Researcher: The target is a domain of the cation-independent mannose-6-phosphate receptor (UniProt P08169): LLCGVSDGKQRFDLSALARHSELEQNWEAVDGSQREAEKKHFFINICHRVLQTGQARGCPEDAAVCAVDKNGSKNLGRFISSPTREKGNIQLSYSDGDECGGGQKIITNITLMCKPGDLESAPVLTTSRADGCFYEFEWRTAAACVL

The starting antibody Fv is: VH: QVQLVQSGAEVKKPGASVKVSCKAFGYTFTDYYLHWVRQAPGQGLEWVGWINPNSGGTNYAQKFKGRVTMTRDTSISTAYMELSRLRSDDTAVYYCARDSLYDYGAFDIWGQGTMVTVSS VL: DIQMTQSPSSVSASVGDRVTIACRASQSISSYLNWYQQRPGKAPQLLIYAASSLQSGVPSRFSGSGSGTDFTLTINSLQPEDFATYYCQQSYRIPYTFGGGTKLEIK

The two are predicted to dock like this:
């Protein structure tokens, strides 16, 4: 698996966003549309499974995105495909998550968009499908810019 | 007033079972994980496991798997820990303690403890 | 399992002294380290969470520091009510584990 993509002469590398060491922290997002007692917290890594630390300590071992709420934790997808180019952006598609009904497994897409000079940003949840089988995040970051 | 109130002391013989209760007051019972922690006389603290009161999901320390069962009744805001096939080294004070997964796994509210004595 | 080693196992000190208690994890636990005070016959009470965050209602003479494997609880200007046993606890991975305790006694 690669943590980058090439598109003709353009090269992209997301490795700066990967968290490998237990001295680092997962990327986080919160679904603020829920009441406090029903809020979901999302722990996200790039090109790597989530670190099993802190509030993510109950996450499935191989999840690249993990949702945590009062009901426990769920695997929202594994890093088993390399990033791709999509409409001028970079897409990571994490698949083979937990079962979510009808023989389906959860998929999470992260769309990374170039924002020069900004490595302090965080992913933002943009879609949470009602059947619980699909999640989408957007992320504006310098890491998504052409090399 | 936020508090956890546990059932009274128990004296048991080896081979028996004990079930300790922990009733929550002053907060929404289903919003916080509850843990069980024990302390043998004169010794330190040992984590037994947790329960998510909303889902009923549990996780137990390996040394207790097969002997411990944690349950709850949300209608009365009460958690239970049952320990079976008791032996003398299970003699301890058993605490329930409140945690939210989001608060760094710290136990901010503790029950008063329940002494369980196992003797022949 | 992550082993937590506290030192010293006991310390004798006078009112007004500064006391430092060490806690070491067998592997990195980031900042997921909590400190408790236990008076004889009582349940533990939370003092410090996340290595350095003071629990509400705890006097400012208590402080925590550290990250990774090495952590310290410091009590400045010891008061009579501080004579108790202190435990560290990691919440990084289950099973949660506690240090062996440090008994603080009056000199």
């Amino acid at each position: 698996l690669l943590c980058g993509v090439s598109d003709g002469k353009q090269r992209f590398d997301l490795s700066a966003l990967a968290r490998h060491s237990e001295l680092e922290q997962n990327w986080e997002a919160v679904d603020g549309s829920q009441r406090e007692a029903e809020k979901k917290h999302f722990f996200i890594n790039i090109c790597h499974r989530v670190l099993q630390t802190g509030q993510a300590r109950g996450c499935p071992e191989d999840a690249a995105v993990c949702a945590v709420d009062k009901n426990g934790s769920k695997n929202l997808g594994r890093f088993i495909s390399s990033p791709t180019r999509e409409k001028g952006n970079i897409q990571l598609s994490y698949s083979d998550g937990d079962e979510c009904g009808g023989g389906q497994k959860i998929i999470t897409n992260i769309t990374l968009m170039c924002k020069p000079g900004d490595l302090e940003s965080a992913p933002v949840l943009t879609t949470s499908r009602a059947d619980g089988c699909f999640y989408e995040f957007e992320w504006r970051t310098a890491a998504a810019c052409v090399l | 007033q936020v508090q956890l109130v546990q059932s009274g002391a128990e004296v048991k013989k080896p081979g028996a079972s004990v079930k300790v209760s922990c009733k929550a007051f002053g907060y929404t019972f289903t919003d916080y994980y509850l843990h069980w922690v024990r302390q043998a006389p004169g010794q330190g603290l040992e984590w037994v496991g947790w329960i998510n009161p909303n889902s009923g999901g549990t996780n137990y320390a390996q040394k207790f798997k097969g002997r411990v069962t944690m349950t709850r009744d949300t209608s009365i805001s009460t958690a239970y820990m049952e320990l079976s096939r008791l032996r003398s080294d299970d003699t301890a004070v058993y605490y329930c303690a409140r945690d939210s997964l989001y608060d760094y796994g710290a136990f901010d509210i503790w029950g008063q403890g329940t002494m369980v004595t196992v003797s022949s | 399992d992550i082993q937590m080693t506290q030192s010293p196992s006991s310390v004798s000190a006078s009112v007004g002294d500064r006391v430092t208690i060490a806690c070491r994890a067998s592997q990195s636990i980031s900042s997921y380290l909590n400190w408790y005070q236990q008076r004889p016959g009582k349940a533990p009470q939370l003092l410090i969470y996340a290595a350095s965050s003071l629990q509400s209602g705890v006097p400012s003479r208590f402080s925590g520091s550290g990250s990774g494997t090495d952590f310290t609880l410091t009590i400045n200007s010891l008061q009579p009510e501080d004579f108790a046993t202190y435990y560290c606890q990691q919440s990084y991975r289950i099973p949660y584990t506690f240090g062996g305790g440090t008994k603080l006694e009056i000199k």

Modeller: All structures and binding effects here come from computation rather than measurement.

Researcher: Numbering each chain sequentially, the first round is heavy-chain D103Q with light-chain S28Y+S91E+Y92H+Y96Q. What does that do to predicted affinity?

Modeller: The starting design has no dependable placement on the target, so its contacts are unknown. Predicted binding stays equally poor, the placement stays uncertain, and the start remains the current lead.

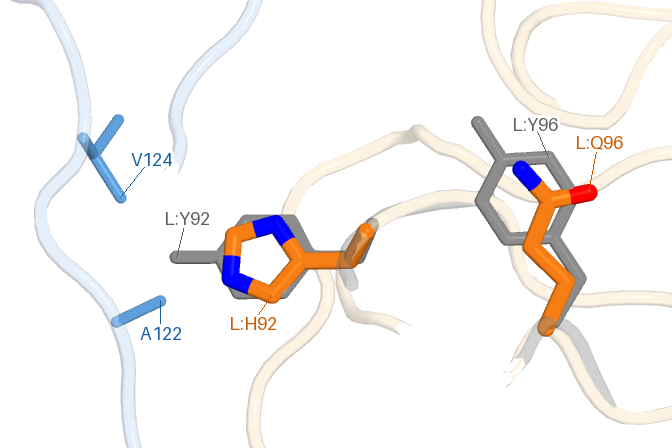
Light-chain Y92H+Y96Q near target A122 and V124, with the old binder overlaid on the new pose, old side chains gray, new ones orange and target residues blue. Here and below, any dashes link polar atoms that lie close in one sampled model; some don't hold up in repeat predictions, and the text doesn't count them.

Researcher: What's the verdict on heavy-chain S100E+L101P+D103S+A106F+I109Y, all in CDR-H3?

Modeller: Very favorable: predicted binding is far stronger, making this the current lead. Heavy-chain P101 rests against target K70 and G72. Heavy-chain S103 forms a backbone hydrogen bond with target R57, which heavy-chain E100 grazes. The two new aromatics make no lasting contact. The loop may now have a better-fitting shape, though no single edit can be credited.

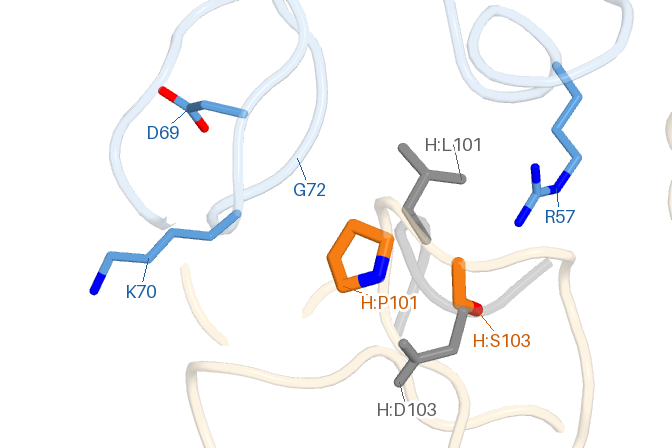
Heavy-chain L101P+D103S overlaid near target R57, K70 and G72.

Researcher: I need something at least as good as the current lead. Does heavy-chain G57Y+P101G with light-chain S91D clear that bar?

Modeller: Heavy-chain G57 has no stable contact, the proline has the packing just described, and light-chain S91 bonds through its backbone to target R57. The variant is predicted to fall far short and is dropped. With no reliable pose, contacts cannot explain why.

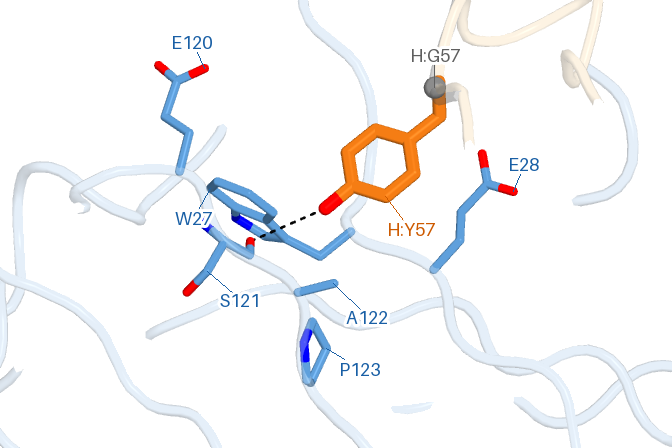
Heavy-chain G57Y overlaid near target W27, E28 and E120.

Researcher: Tell me if heavy-chain P101G+Y104W compromises binding.

Modeller: That replaces the same proline and a tyrosine that brushes target R57. Predicted binding is badly compromised, so the current lead stands. The pose becomes uncertain; perhaps the larger ring fits poorly, alone or combined with the glycine.

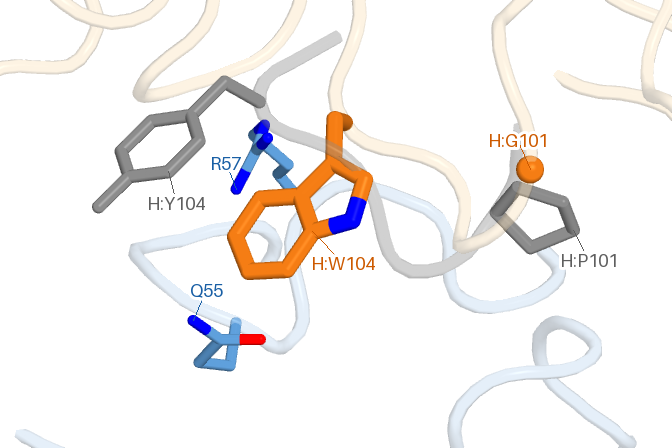
Heavy-chain P101G+Y104W overlaid near target Q55 and R57.

Researcher: Is heavy-chain G57R+P101G+S103D with light-chain S30R going to bind worse?

Modeller: Of the outgoing residues, only heavy-chain P101 and S103 hold the target, as described earlier. The variant is predicted to bind better and becomes the current lead. Heavy-chain R57 forms a salt bridge with target D98, and light-chain R30 packs against and hydrogen-bonds to target Q25. Heavy-chain D103 keeps the backbone bond to target R57 and adds a hydrogen bond to target Q55. These polar contacts plausibly outweigh the lost proline packing, since heavy-chain G101 only skims target R57.

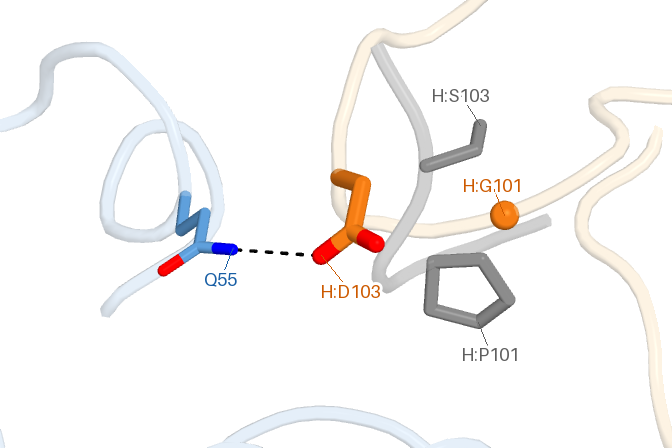
Heavy-chain P101G+S103D overlaid near target Q55.

Researcher: What does heavy-chain R57G with light-chain Q27R+S91D do to affinity?

Modeller: Beforehand, heavy-chain R57 pairs with target D98, light-chain Q27 grazes target E22, and light-chain S91 bonds to target R57. Predicted affinity drops sharply, no trustworthy pose remains, and the edits are discarded. Losing the salt bridge could matter, but light-chain S91D has now accompanied two collapses.

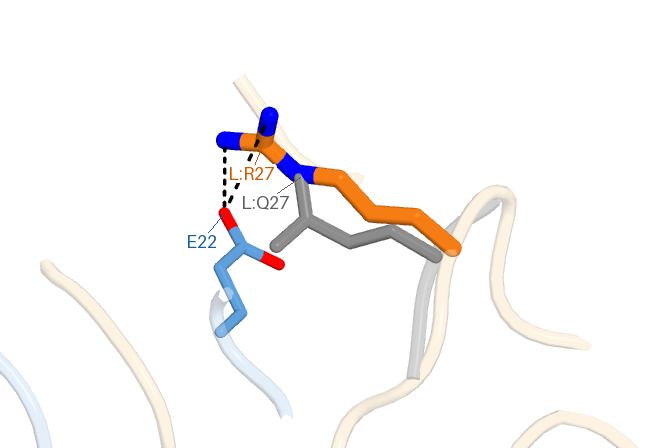
Light-chain Q27R overlaid near target E22.

Researcher: What's the verdict on heavy-chain D103S with light-chain S91D?

Modeller: Both old residues bond through their backbones to target R57, and the aspartate also bonds to target Q55. The prediction is very unfavorable, with no settled pose, so neither edit is kept. Suspicion again falls on light-chain S91D, although it is not isolated. An acid near arginine sounds attractive, but a carboxylate buried without the right geometry could disrupt the existing backbone bond.

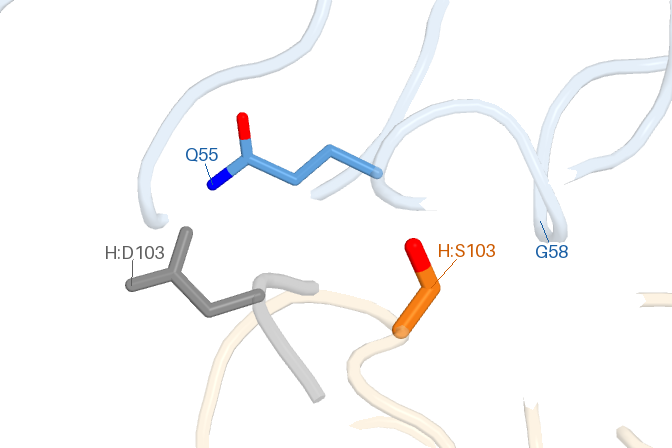
Heavy-chain D103S overlaid near target Q55 and G58.

Researcher: Does heavy-chain E100D+G101W at least match the current lead?

Modeller: The glutamate currently holds nothing, and the glycine hardly reaches target R57. The variant far surpasses the current lead in predicted binding and replaces it. Heavy-chain W101 packs against target V68 and G72, and its backbone bonds to target R57. Heavy-chain Y102 gains a backbone bond to target Q55, while heavy-chain D103 loses its bond there. Since heavy-chain D100 has no lasting contact, the likelier cause is the indole filling space that glycine leaves empty.

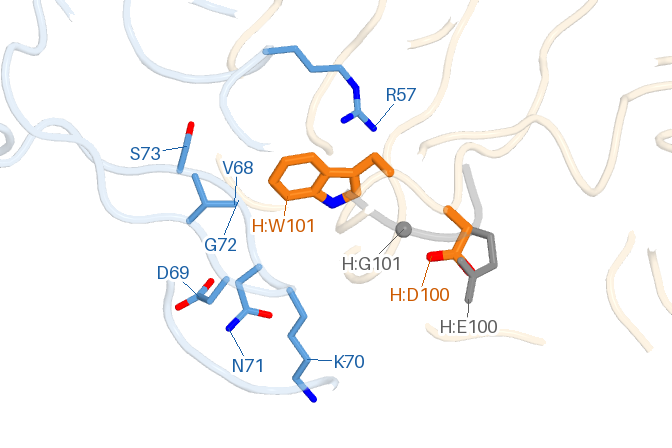
Heavy-chain E100D+G101W with target R57, V68 and G72.

Researcher: Tell me whether heavy-chain D31N+W101H+D103Y with light-chain Y96E compromises binding.

Modeller: Besides the tryptophan's contacts, heavy-chain D31 brushes target K70 and N71, while heavy-chain D103 and light-chain Y96 hydrogen-bond to target R57. Yes, modelled binding is weaker, and the current lead stays. Light-chain E96 and heavy-chain D99 gain salt bridges to target R57, but all three new heavy-chain residues make only glancing contacts. Nearby packing shifts, and light-chain Y32 loses its bond to the backbone of target Q55. Extra charge pairing apparently fails to repay the lost packing and hydrogen bonds.

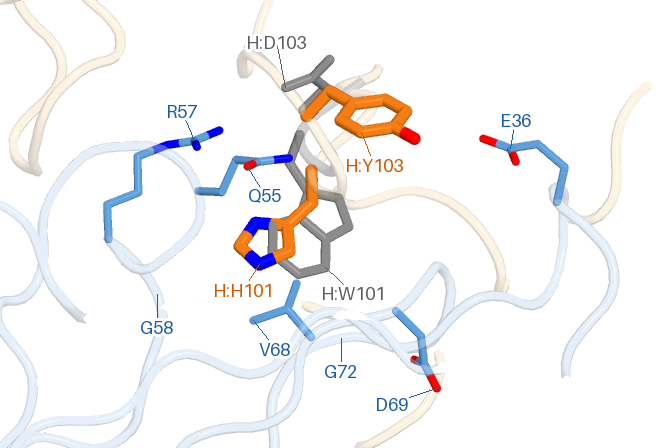
Heavy-chain W101H+D103Y with target E36, Q55, R57 and V68.

Researcher: Will heavy-chain R57G+D99E+D103S with light-chain R30S bind worse?

Modeller: By now heavy-chain R57 hydrogen-bonds to target G58 and S73, heavy-chain D99 has no stable partner, heavy-chain D103 bonds to target R57, and light-chain R30 only grazes target Q25. Binding is predicted to be better, giving a new current lead. Heavy-chain E99 forms a salt bridge with target R57, plausibly because glutamate reaches one carbon farther. The backbone of heavy-chain S103 bonds to target Q55 and R57, and heavy-chain N52 and N54 bond to the backbone of target K70. Those gains seem to offset losing both binder arginines' contacts and some of the tryptophan's.

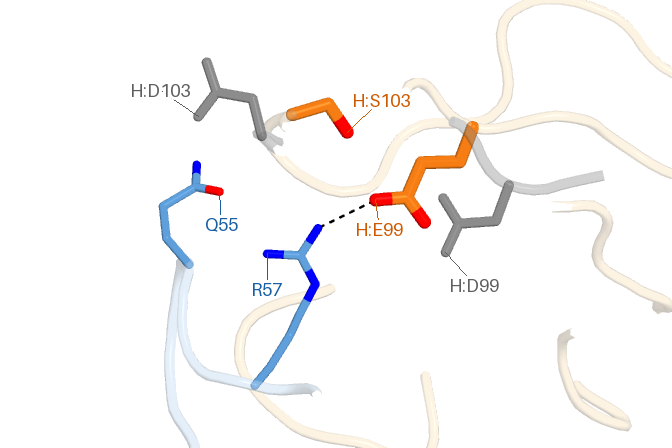
Heavy-chain D99E+D103S with target Q55 and R57.

Researcher: What does heavy-chain L34M, in CDR-H1, do to affinity?

Modeller: The leucine does not engage the target, and predicted affinity is essentially unchanged. Methionine makes no lasting contact either, which probably explains it. The edit is not kept.

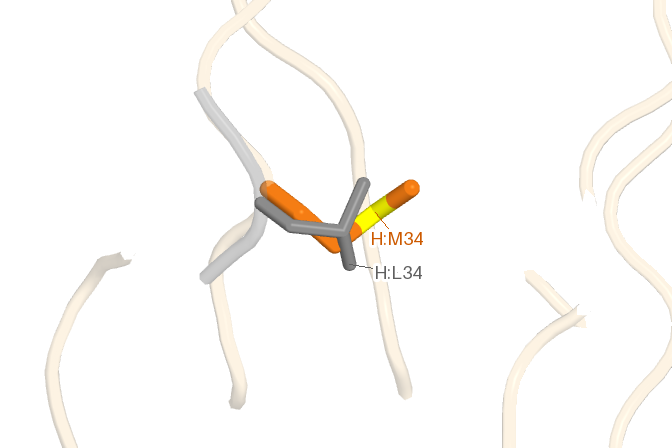
Heavy-chain L34M, with no target residue near enough to draw.

Researcher: And the verdict on heavy-chain L34M+N59R+K65Q?

Modeller: None of the old residues holds the target. The predicted verdict is indifferent, so the current lead remains. Heavy-chain R59, in CDR-H2, bonds to the backbones of target G58 and C59, while the methionine and the framework glutamine stay uninvolved. The added contacts bring no evident benefit, for reasons that are unclear.

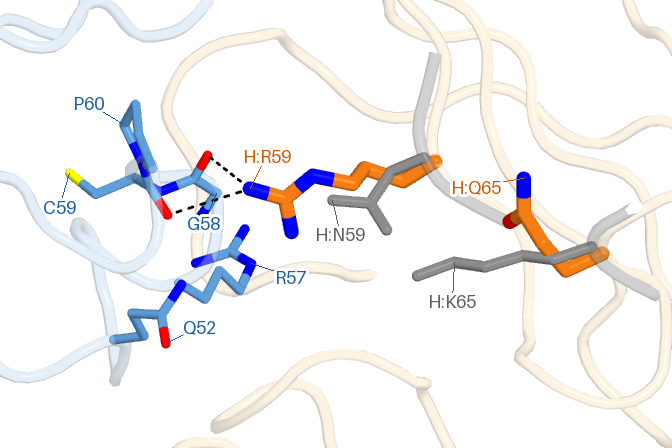
Heavy-chain N59R+K65Q with target G58 and C59.

Researcher: Is heavy-chain Y104W with light-chain Q27S+R93Q at least as good as the current lead?

Modeller: Heavy-chain Y104 skims target Q55 and R57. Light-chain Q27 hydrogen-bonds to target E22, and light-chain R93 forms a salt bridge with that glutamate while packing against target T53. Predicted binding falls far short, with no dependable pose, and the variant is dropped. Removing two partners of target E22 is a plausible cause, but heavy-chain Y104W also featured in an earlier collapse.

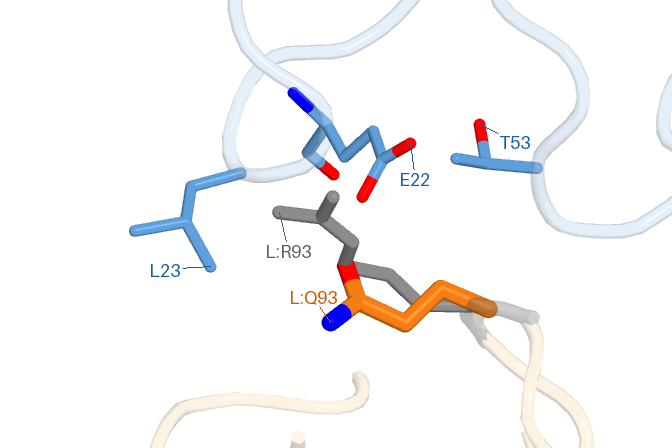
Light-chain R93Q overlaid near target E22, L23 and T53.

Researcher: Does heavy-chain N59R+D100P with light-chain S30R compromise binding?

Modeller: All three old residues lack stable contacts. Predicted binding strengthens slightly, and the edits are kept. Heavy-chain R59 bonds to the backbone of target G58, light-chain R30 again engages target Q25, and heavy-chain D31 gains packing against target K70. Heavy-chain P100 holds nothing but may stiffen the loop. Any of these could contribute.

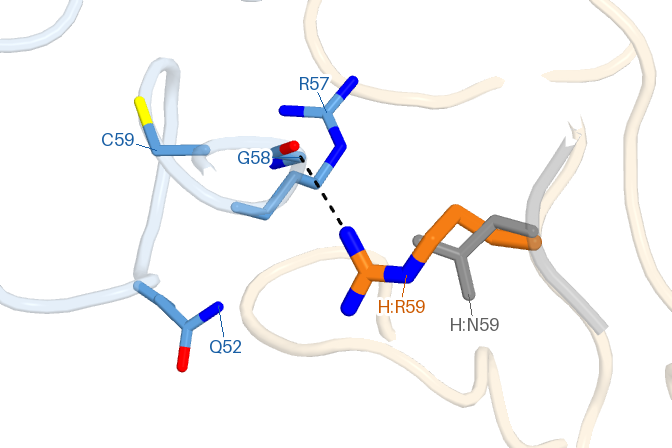
Heavy-chain N59R with target R57, G58 and C59.

Researcher: Which design comes out best overall?

Modeller: That last variant, predicted to bind far better than the start. It carries heavy-chain N59R+D99E+S100P+L101W+D103S+A106F+I109Y and light-chain S30R: VH: QVQLVQSGAEVKKPGASVKVSCKAFGYTFTDYYLHWVRQAPGQGLEWVGWINPNSGGTRYAQKFKGRVTMTRDTSISTAYMELSRLRSDDTAVYYCAREPWYSYGFFDYWGQGTMVTVSS VL: DIQMTQSPSSVSASVGDRVTIACRASQSIRSYLNWYQQRPGKAPQLLIYAASSLQSGVPSRFSGSGSGTDFTLTINSLQPEDFATYYCQQSYRIPYTFGGGTKLEIK

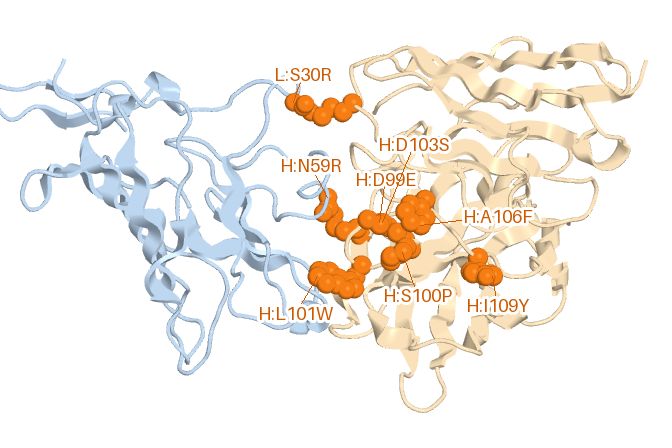
The final complex, with the target pale blue, the binder pale orange and side chains differing from the start as orange spheres.

Researcher: So what does this target want from a binder?

Modeller: The predictions favor surrounding target R57 with a long acidic side chain at heavy-chain 99, tyrosine at light-chain 96, and backbone bonds from serines at heavy-chain 103 and light-chain 91. They favor large aromatics at heavy-chain 101 and 102 over target H41 and V68 to K70. Target K70 also takes an acid at heavy-chain 31 and hydrogen bonds from asparagines at heavy-chain 52 and 54. Light-chain Y32 and Y92 cover target T53 to Q55, while light-chain Q27 and R93 give target E22 a polar and a positive partner. Arginines at heavy-chain 59 and light-chain 30 look optional.

They disfavor aspartate at light-chain 91, tryptophan at heavy-chain 104, shrinking heavy-chain W101 and removing the partners of target E22, though each warning rests on rounds with several edits.